Researcher: The target is a SpoVG family protein from Eisenbacteria bacterium.

Target sequence: MKITEIRMFLCDDTKLKATLSLTLEDQFVIKGIKVIEGRQGLFLAMPSRRKEDGTYEDICHPVNKETRDYFEQTVLEHYKERREGRGSGNRRPSEDDHSSPAPPA

Starting nanobody, numbered sequentially along the chain: QVQLVQSGGGLVQAGGSLRLSCAASVRLTGAFDEGWYRQAPGKQRELVADINFYGSTLYADSGKGRFTISRDNAKNTVYLQMNRLKPEDTAVYYCHAVLYAEPIEEAWGQGTQVTVSS

The predicted pose of the binder on its target:
Amino acid sequence: MKITEIRMFLCDDTKLKATLSLTLEDQFVIKGIKVIEGRQGLFLAMPSRRKEDGTYEDICHPVNKETRDYFEQTVLEHYKERREGRGSGNRRPSEDDHSSPAPPA
Amino acid sequence: QVQLVQSGGGLVQAGGSLRLSCAASVRLTGAFDEGWYRQAPGKQRELVADINFYGSTLYADSGKGRFTISRDNAKNTVYLQMNRLKPEDTAVYYCHAVLYAEPIEEAWGQGTQVTVSS
Repeated sequence: MKITEIRMFLCDDTKLKATLSLTLEDQFVIKGIKVIEGRQGLFLAMPSRRKEDGTYEDICHPVNKETRDYFEQTVLEHYKERREGRGSGNRRPSEDDHSSPAPPA
Repeated sequence: QVQLVQSGGGLVQAGGSLRLSCAASVRLTGAFDEGWYRQAPGKQRELVADINFYGSTLYADSGKGRFTISRDNAKNTVYLQMNRLKPEDTAVYYCHAVLYAEPIEEAWGQGTQVTVSS
């Protein structure tokens, strides 16, 4: 399942760093994904809903490690480019796998 | 609205062990961090250990190799096992949780004194 577009909105909070949507296969969009600065580093939080007991459950999520890693790597590299000012806003991720774009010098 | 209630702590001889417990009032679900901080008199509060919702652990250098954080999801409780305690481990220990929800929620435990005598 391939990410074909990321629409990202940067936030200036200490923990919530961005909100975004993903378009999958040019066919399906997931909204409400967040980039979070956790205590062990950046990660993606899936959209969730609050249950009557006050707990939360994800509306959707990757079901295996390979997919989770793919989503996180793709989105977090886009986030870092946007934070450094190299991205031009919302753009399609490249399928050309230079899987670690160099940060700006 | 999560509340954290700590137990454990107390006085122990150097070289001894203690286990701290921190029970959450509700089950932590979704994305979260949970962990332990400590504050010695006249010092800043410092991270001791962290466990995230994936179960990945992080330890500060001061307790690495001696301290172990773990979580029992059935009891909504996080533990800090402290072995080979030293007098410099004397501090008030606080558990802390962050729920990455909308809005982001944080909670602190009440603190528990750990005193390590030489």

Modeller: Every structure and binding outcome here is a prediction, with no measured affinity behind it.

Researcher: The first round makes four replacements in the starting nanobody: D33→Q, D50→N, L58→D and A101→R. D33 and D50 hold the target's R39, D50 and L58 meet its Q40, and A101 rests on its Y56. Do they compromise recognition?

Modeller: Yes, predicted recognition suffers badly, and no reliable complex emerges. Removing two negative charges beside R39 could be responsible, though no replacement is isolated. The starting design remains the template, meaning the best so far.

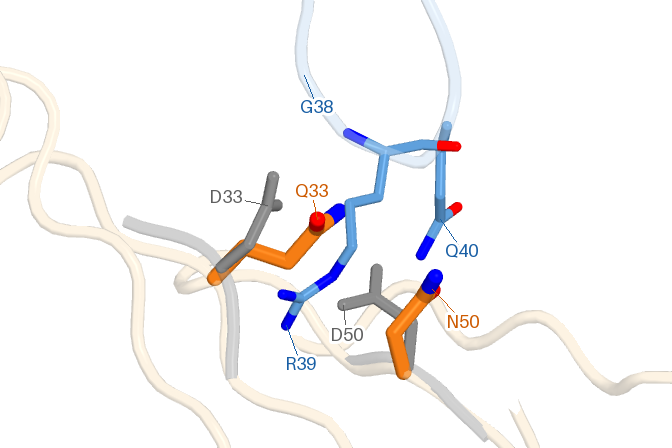
D50→N and D33→Q, overlaid on the earlier pose near target G38, R39 and Q40, with old side chains gray, new ones orange and target residues blue. Throughout, dashed lines are the polar contacts of just the one model drawn; the text goes by what most predictions agree on, which may be fewer bonds.

Researcher: Next come G30→Q, A31→P, N52→G and I104→V. G30 grazes target Y56 and D58, A31 lies against F43, N52 brushes Q40, and I104 leans on K15. Does the nanobody bind more or less avidly?

Modeller: Far less avidly, the prediction suggests, with no dependable pose. Losing a glycine and adding a proline may distort CDR1, but the other two replacements could also contribute.

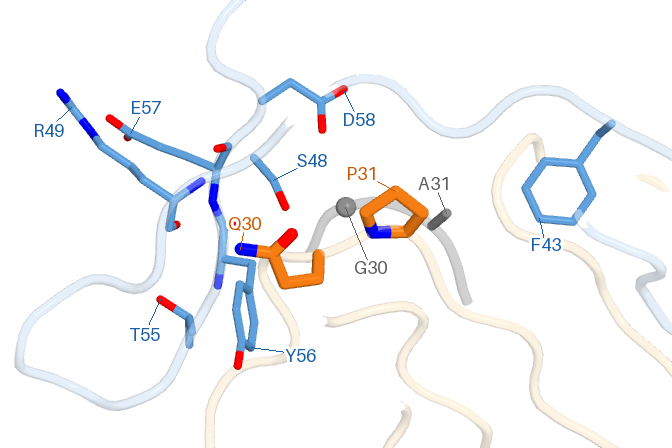
A31→P and G30→Q, overlaid on the earlier pose near target F43, Y56 and D58.

Researcher: Take D50→S, N52→S, Y100→A and A101→W. D50 pairs with target R39, N52 skims Q40, Y100 covers K15, I36 and F43, and A101 touches Y56. True or false: this variant binds less tightly than the template.

Modeller: True, predicted binding is much weaker, and its placement is uncertain. It gives up both a salt-bridging acid and a broad aromatic surface, and either might matter.

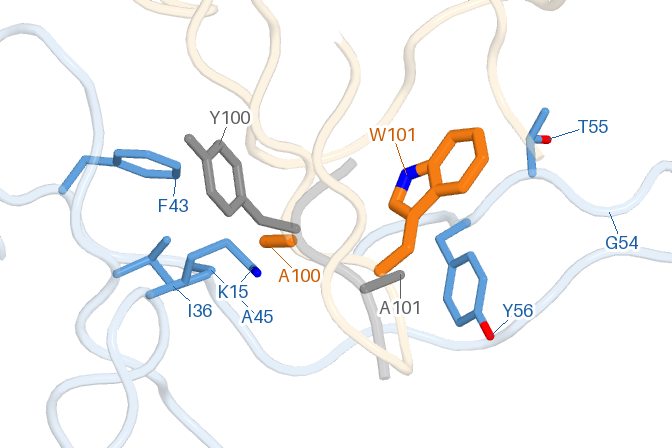
Y100→A and A101→W near target K15, I36, F43 and Y56.

Researcher: N52 in CDR2 only brushes target Q40. Does N52→W alone compromise recognition?

Modeller: Yes, severely in the prediction, which finds no convincing pose. Tryptophan may not fit there, or the loop may rely on asparagine for its shape.

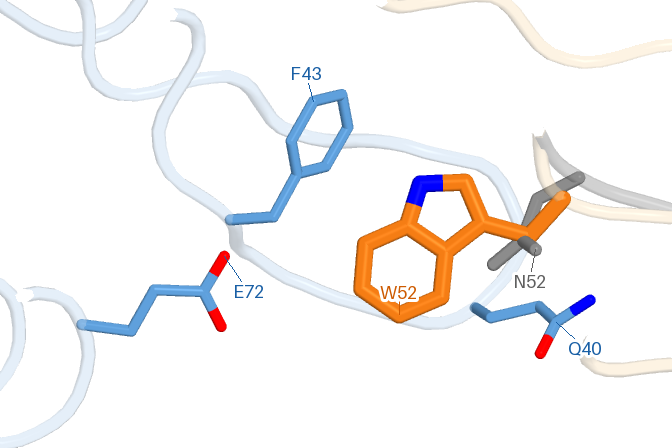
N52→W near target Q40, F43 and E72.

Researcher: Now T29→R, E34→D, Y100→I and I104→E. T29 hydrogen-bonds to the backbone of target Y56, the nanobody's E34 grazes R39, Y100 covers I36 and F43, and both Y100 and I104 touch K15. Is binding more or less avid?

Modeller: Much less avid, as modelled, again without a trustworthy complex. Losing the Y100 ring is one suspect among four.

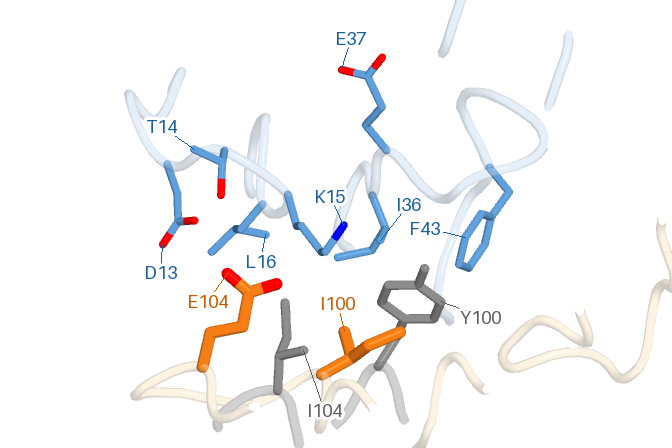
Y100→I and I104→E near target K15, L16, I36 and F43.

Researcher: I51 in CDR2 hardly reaches target Q40. True or false: the I51→K variant binds less tightly.

Modeller: True, it is predicted to bind less tightly. K51 is equally peripheral. N52 settles on target Q40 and E102 on K34, but A31 leaves F43, Y100 leaves K15, and D33 loses its hydrogen bond to R39. This position usually faces the nanobody's core, so a charge may unsettle the loops.

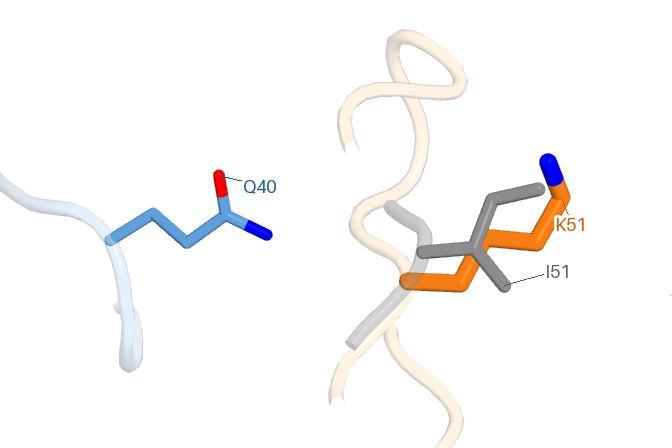
I51→K near target Q40.

Researcher: L99 in CDR3 has no lasting contact with the target. Does L99→Q compromise recognition?

Modeller: No, predicted recognition improves, and this becomes the template. Q99 rests on target Y56 and E102 settles against K34, although Y100 leaves K15. Glutamine's longer, polar side chain probably suits the exposed tyrosine better.

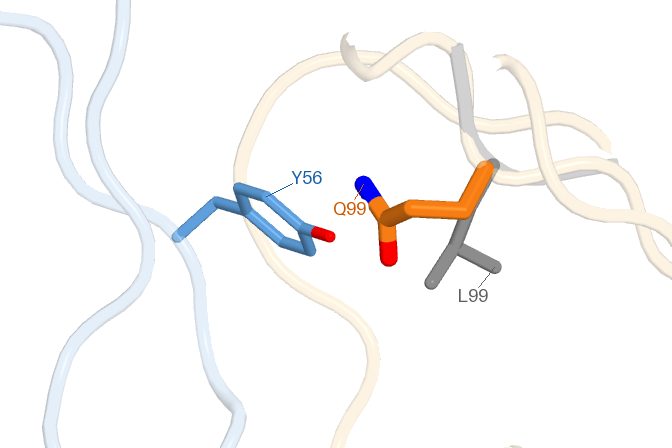
L99→Q near target Y56.

Researcher: S56 in CDR2 hydrogen-bonds to target Q40 through both backbone and side chain. After S56→R, is binding more or less avid?

Modeller: Apparently neither; predicted binding is about the same, so the template stays. R56 keeps the backbone bond and lies against Q40, perhaps compensating for the lost hydroxyl.

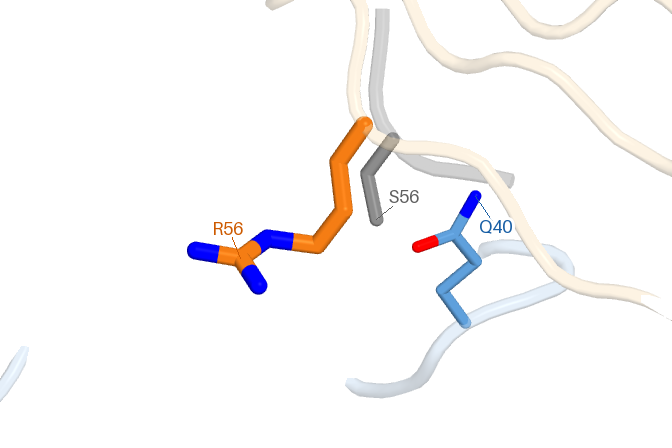
S56→R near target Q40.

Researcher: V98 in CDR3 sits against target K15. True or false: the V98→E variant binds less tightly.

Modeller: False; computed binding is roughly equal, and V98 stays. E98 keeps that contact and forms salt bridges with K15 and R39. However, D50 loses its bridge to R39, E106 loses its bridge to K15, and Y37 leaves R39. The new acid seems merely to displace existing partners.

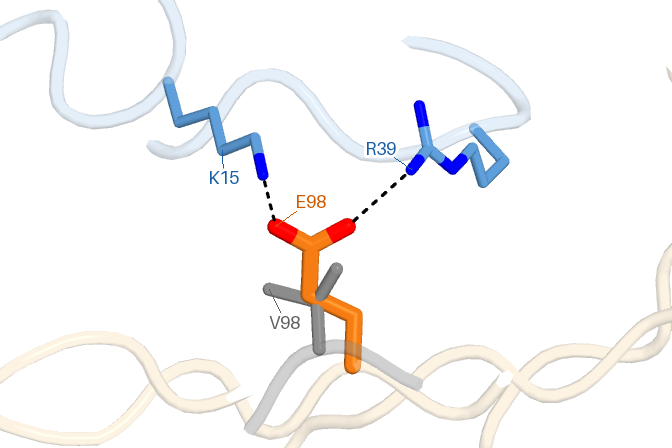
V98→E near target K15 and R39.

Researcher: In the current template, N52 rests against target Q40. Does N52→D compromise recognition?

Modeller: Yes, predicted recognition is compromised. D52 scarcely reaches Q40. Aspartate is similar in size but charged, so with the tryptophan result this suggests a need for a compact, neutral amide.

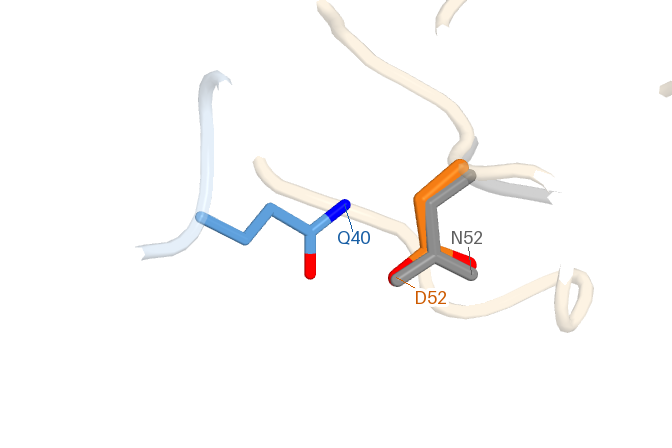
N52→D near target Q40.

Researcher: Back to S56 and its hydrogen bonds with target Q40. Does S56→T make binding more or less avid?

Modeller: Neither appreciably, by prediction, and the template is unchanged. T56 keeps only the backbone bond, and E105 loses a salt bridge to target R50. The serine hydroxyl appears dispensable.

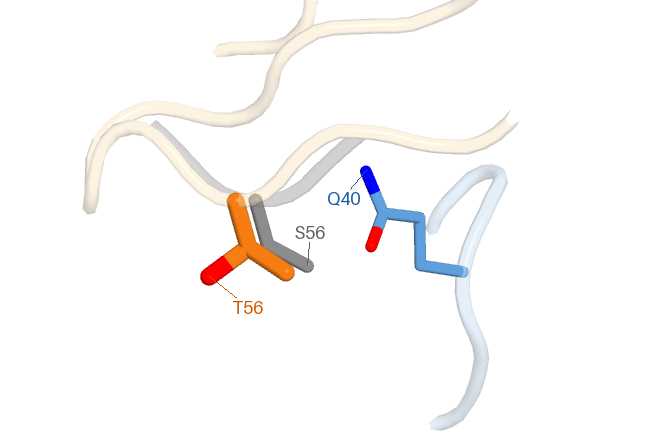
S56→T near target Q40.

Researcher: The nanobody's E34, in CDR1, just grazes target R39. True or false: the E34→W variant binds less tightly.

Modeller: True, modelled binding is weaker. W34 finds no stable contact. Framework L47 reaches R39, but D33 lets go of it and A31 leaves target F43. The bulky ring probably shifts CDR1.

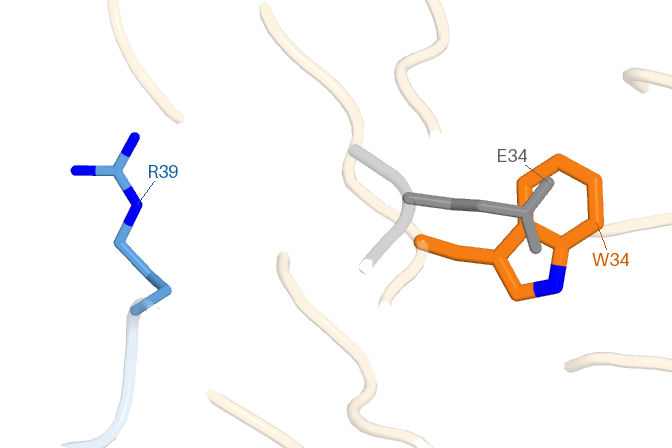
E34→W near target R39.

Researcher: Y54 in CDR2 lies against R68 on a target helix. Does Y54→R compromise recognition?

Modeller: No, recognition is predicted to improve, giving a new template. R54 still lies along R68, despite their like charges, and forms a salt bridge with target E72. Y100 regains K15, while D50 loses its bridge to R39. Pairing with E72 plausibly outweighs the repulsion.

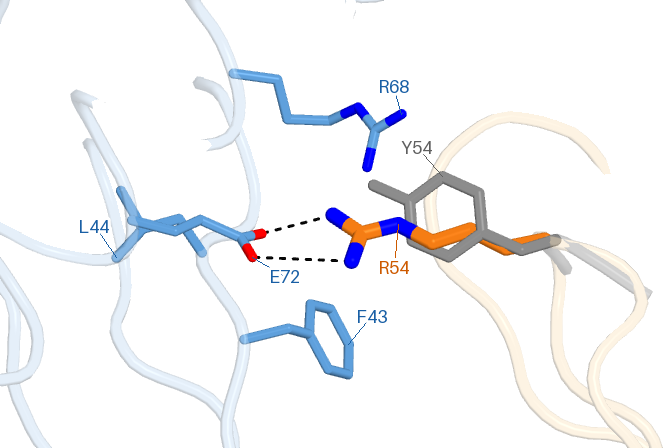
Y54→R near target R68 and E72.

Researcher: P103 in CDR3 makes no consistent target contact. After P103→E, is binding more or less avid?

Modeller: Less avid, the model suggests. E103 finds no partner either, and neighbouring E102 loses its packing and salt bridge with target K34. Proline may be holding the loop in shape.

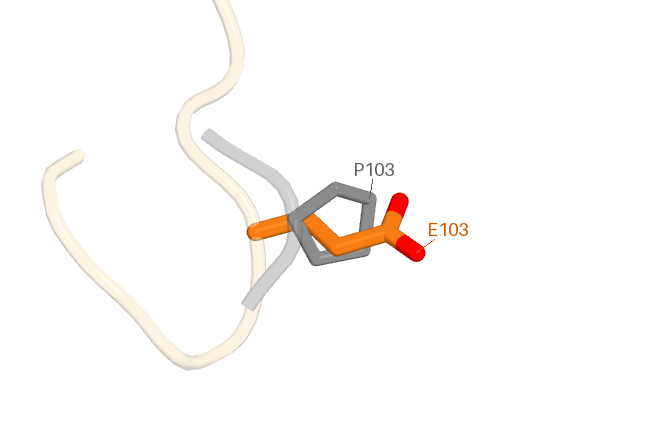
P103→E, with no target residue close enough to draw.

Researcher: Consider D33→E, F53→H, S56→R and E105→V. D33 holds target R39, F53 meets F43, S56 bonds to Q40, and E105 pairs with R50 and hydrogen-bonds to Y56. True or false: this variant binds less tightly.

Modeller: True, according to the prediction. E33 keeps R39 and adds G38, H53 stays on F43, R56 lies against Q40, and D50 regains its salt bridge. V105 loses R50 and only skims Y56. Histidine may be a poorer hydrophobic partner for F43, but these contacts don't settle the cause.

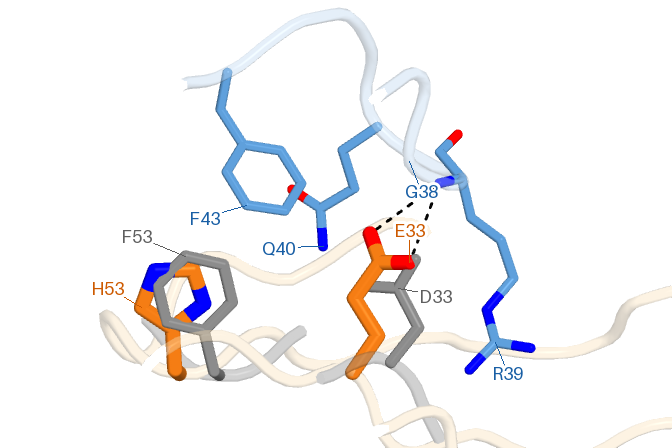
D33→E and F53→H near target G38, R39 and F43.

Researcher: Now I51→L, S56→T, Y100→S and I104→V. I51 grazes target Q40, S56 bonds to it, Y100 covers K15, I36 and F43, and I104 touches K15 and L16. Do these compromise recognition?

Modeller: Yes, predicted recognition falls sharply, leaving no credible pose. S56→T was tolerated earlier, whereas every variant lacking Y100 has fared very poorly. That implicates the ring, although it was never replaced alone.

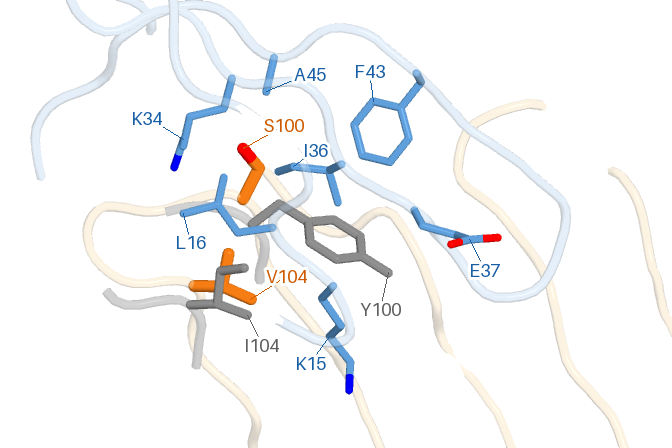
Y100→S and I104→V near target K15, L16, I36 and F43.

Researcher: Take S56→R, A101→G, E102→Q and E105→T. S56 bonds to target Q40, A101 rests on Y56, E102 pairs with K34, and E105 engages R50 and Y56. Is binding more or less avid?

Modeller: More avid, as predicted, and all four enter the template. R56 keeps its backbone bond and lies against Q40. G101 and Q102 only brush K34, S48 and Y56, and T105 skims R50 and Y56. The nanobody's Q1 now hydrogen-bonds to R50 and its V26 meets D53 and T55, while T29 leaves T55 and E106 stops packing against K15. With two salt bridges gone, the gain may reflect a reseated CDR3, but no single replacement can be credited.

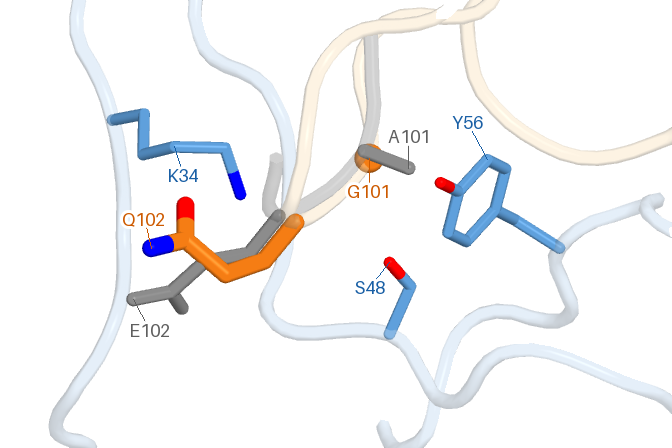
E102→Q and A101→G near target K34, S48 and Y56.

Researcher: R54 lies along target R68 and pairs with E72. True or false: the R54→E variant binds less tightly.

Modeller: True, predicted binding is far weaker. E54 hardly reaches R68 despite the opposite charge, and the E72 bridge is gone. Glutamate is probably repelled by E72, and may be too short to lie along R68 as tyrosine and arginine do.

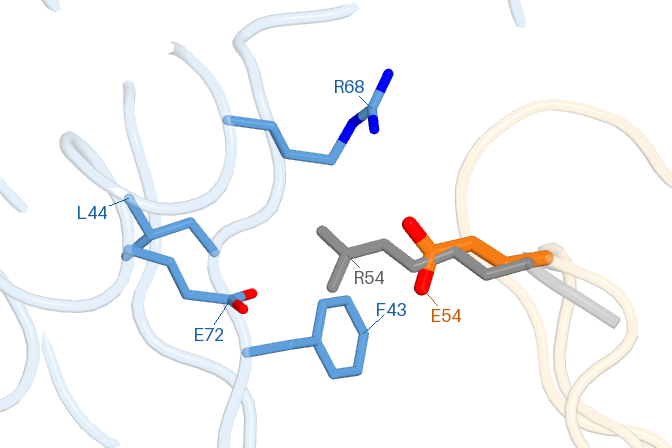
R54→E near target R68 and E72.

Researcher: Which design is best overall?

Modeller: The one carrying Y54→R, S56→R, L99→Q, A101→G, E102→Q and E105→T. Its modelled interface is confident, and it is predicted to bind far better than the starting nanobody.

Final sequence: QVQLVQSGGGLVQAGGSLRLSCAASVRLTGAFDEGWYRQAPGKQRELVADINFRGRTLYADSGKGRFTISRDNAKNTVYLQMNRLKPEDTAVYYCHAVQYGQPITEAWGQGTQVTVSS

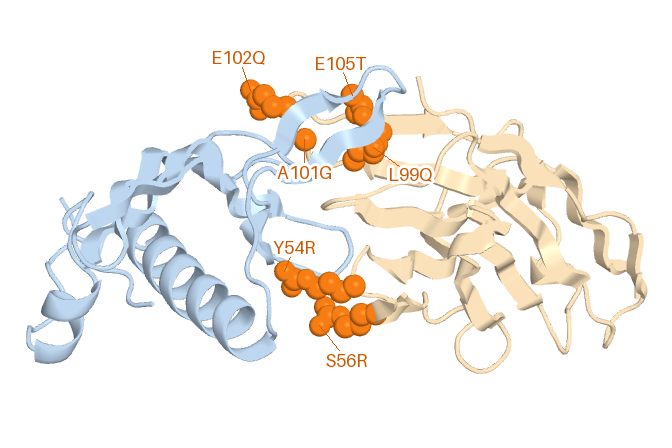
The final complex, with the target pale blue, the nanobody pale orange and side chains that differ from the start as orange spheres.

Researcher: What does this target want from a binder?

Modeller: The predictions favor surrounding the target's R39 and Q40 loop with the nanobody's acidic D33 and D50, plus Y37, H96 and a neutral N52. Position 56 contributes a backbone bond and accepts serine, threonine or arginine. Target F43 and I36 appear to want hydrophobic cover, supplied by A31, F53 and Y100, while V98, I104 and E106 attend to K15. Single replacements support arginine at 54, reaching target E72, and glutamine at 99, against target Y56.

They disfavor an acid at 52, 54 or 103, lysine at 51, and tryptophan at 34 or 52. Residues with little target contact can still matter, probably by shaping loops, and an added salt bridge may bring nothing when it displaces others.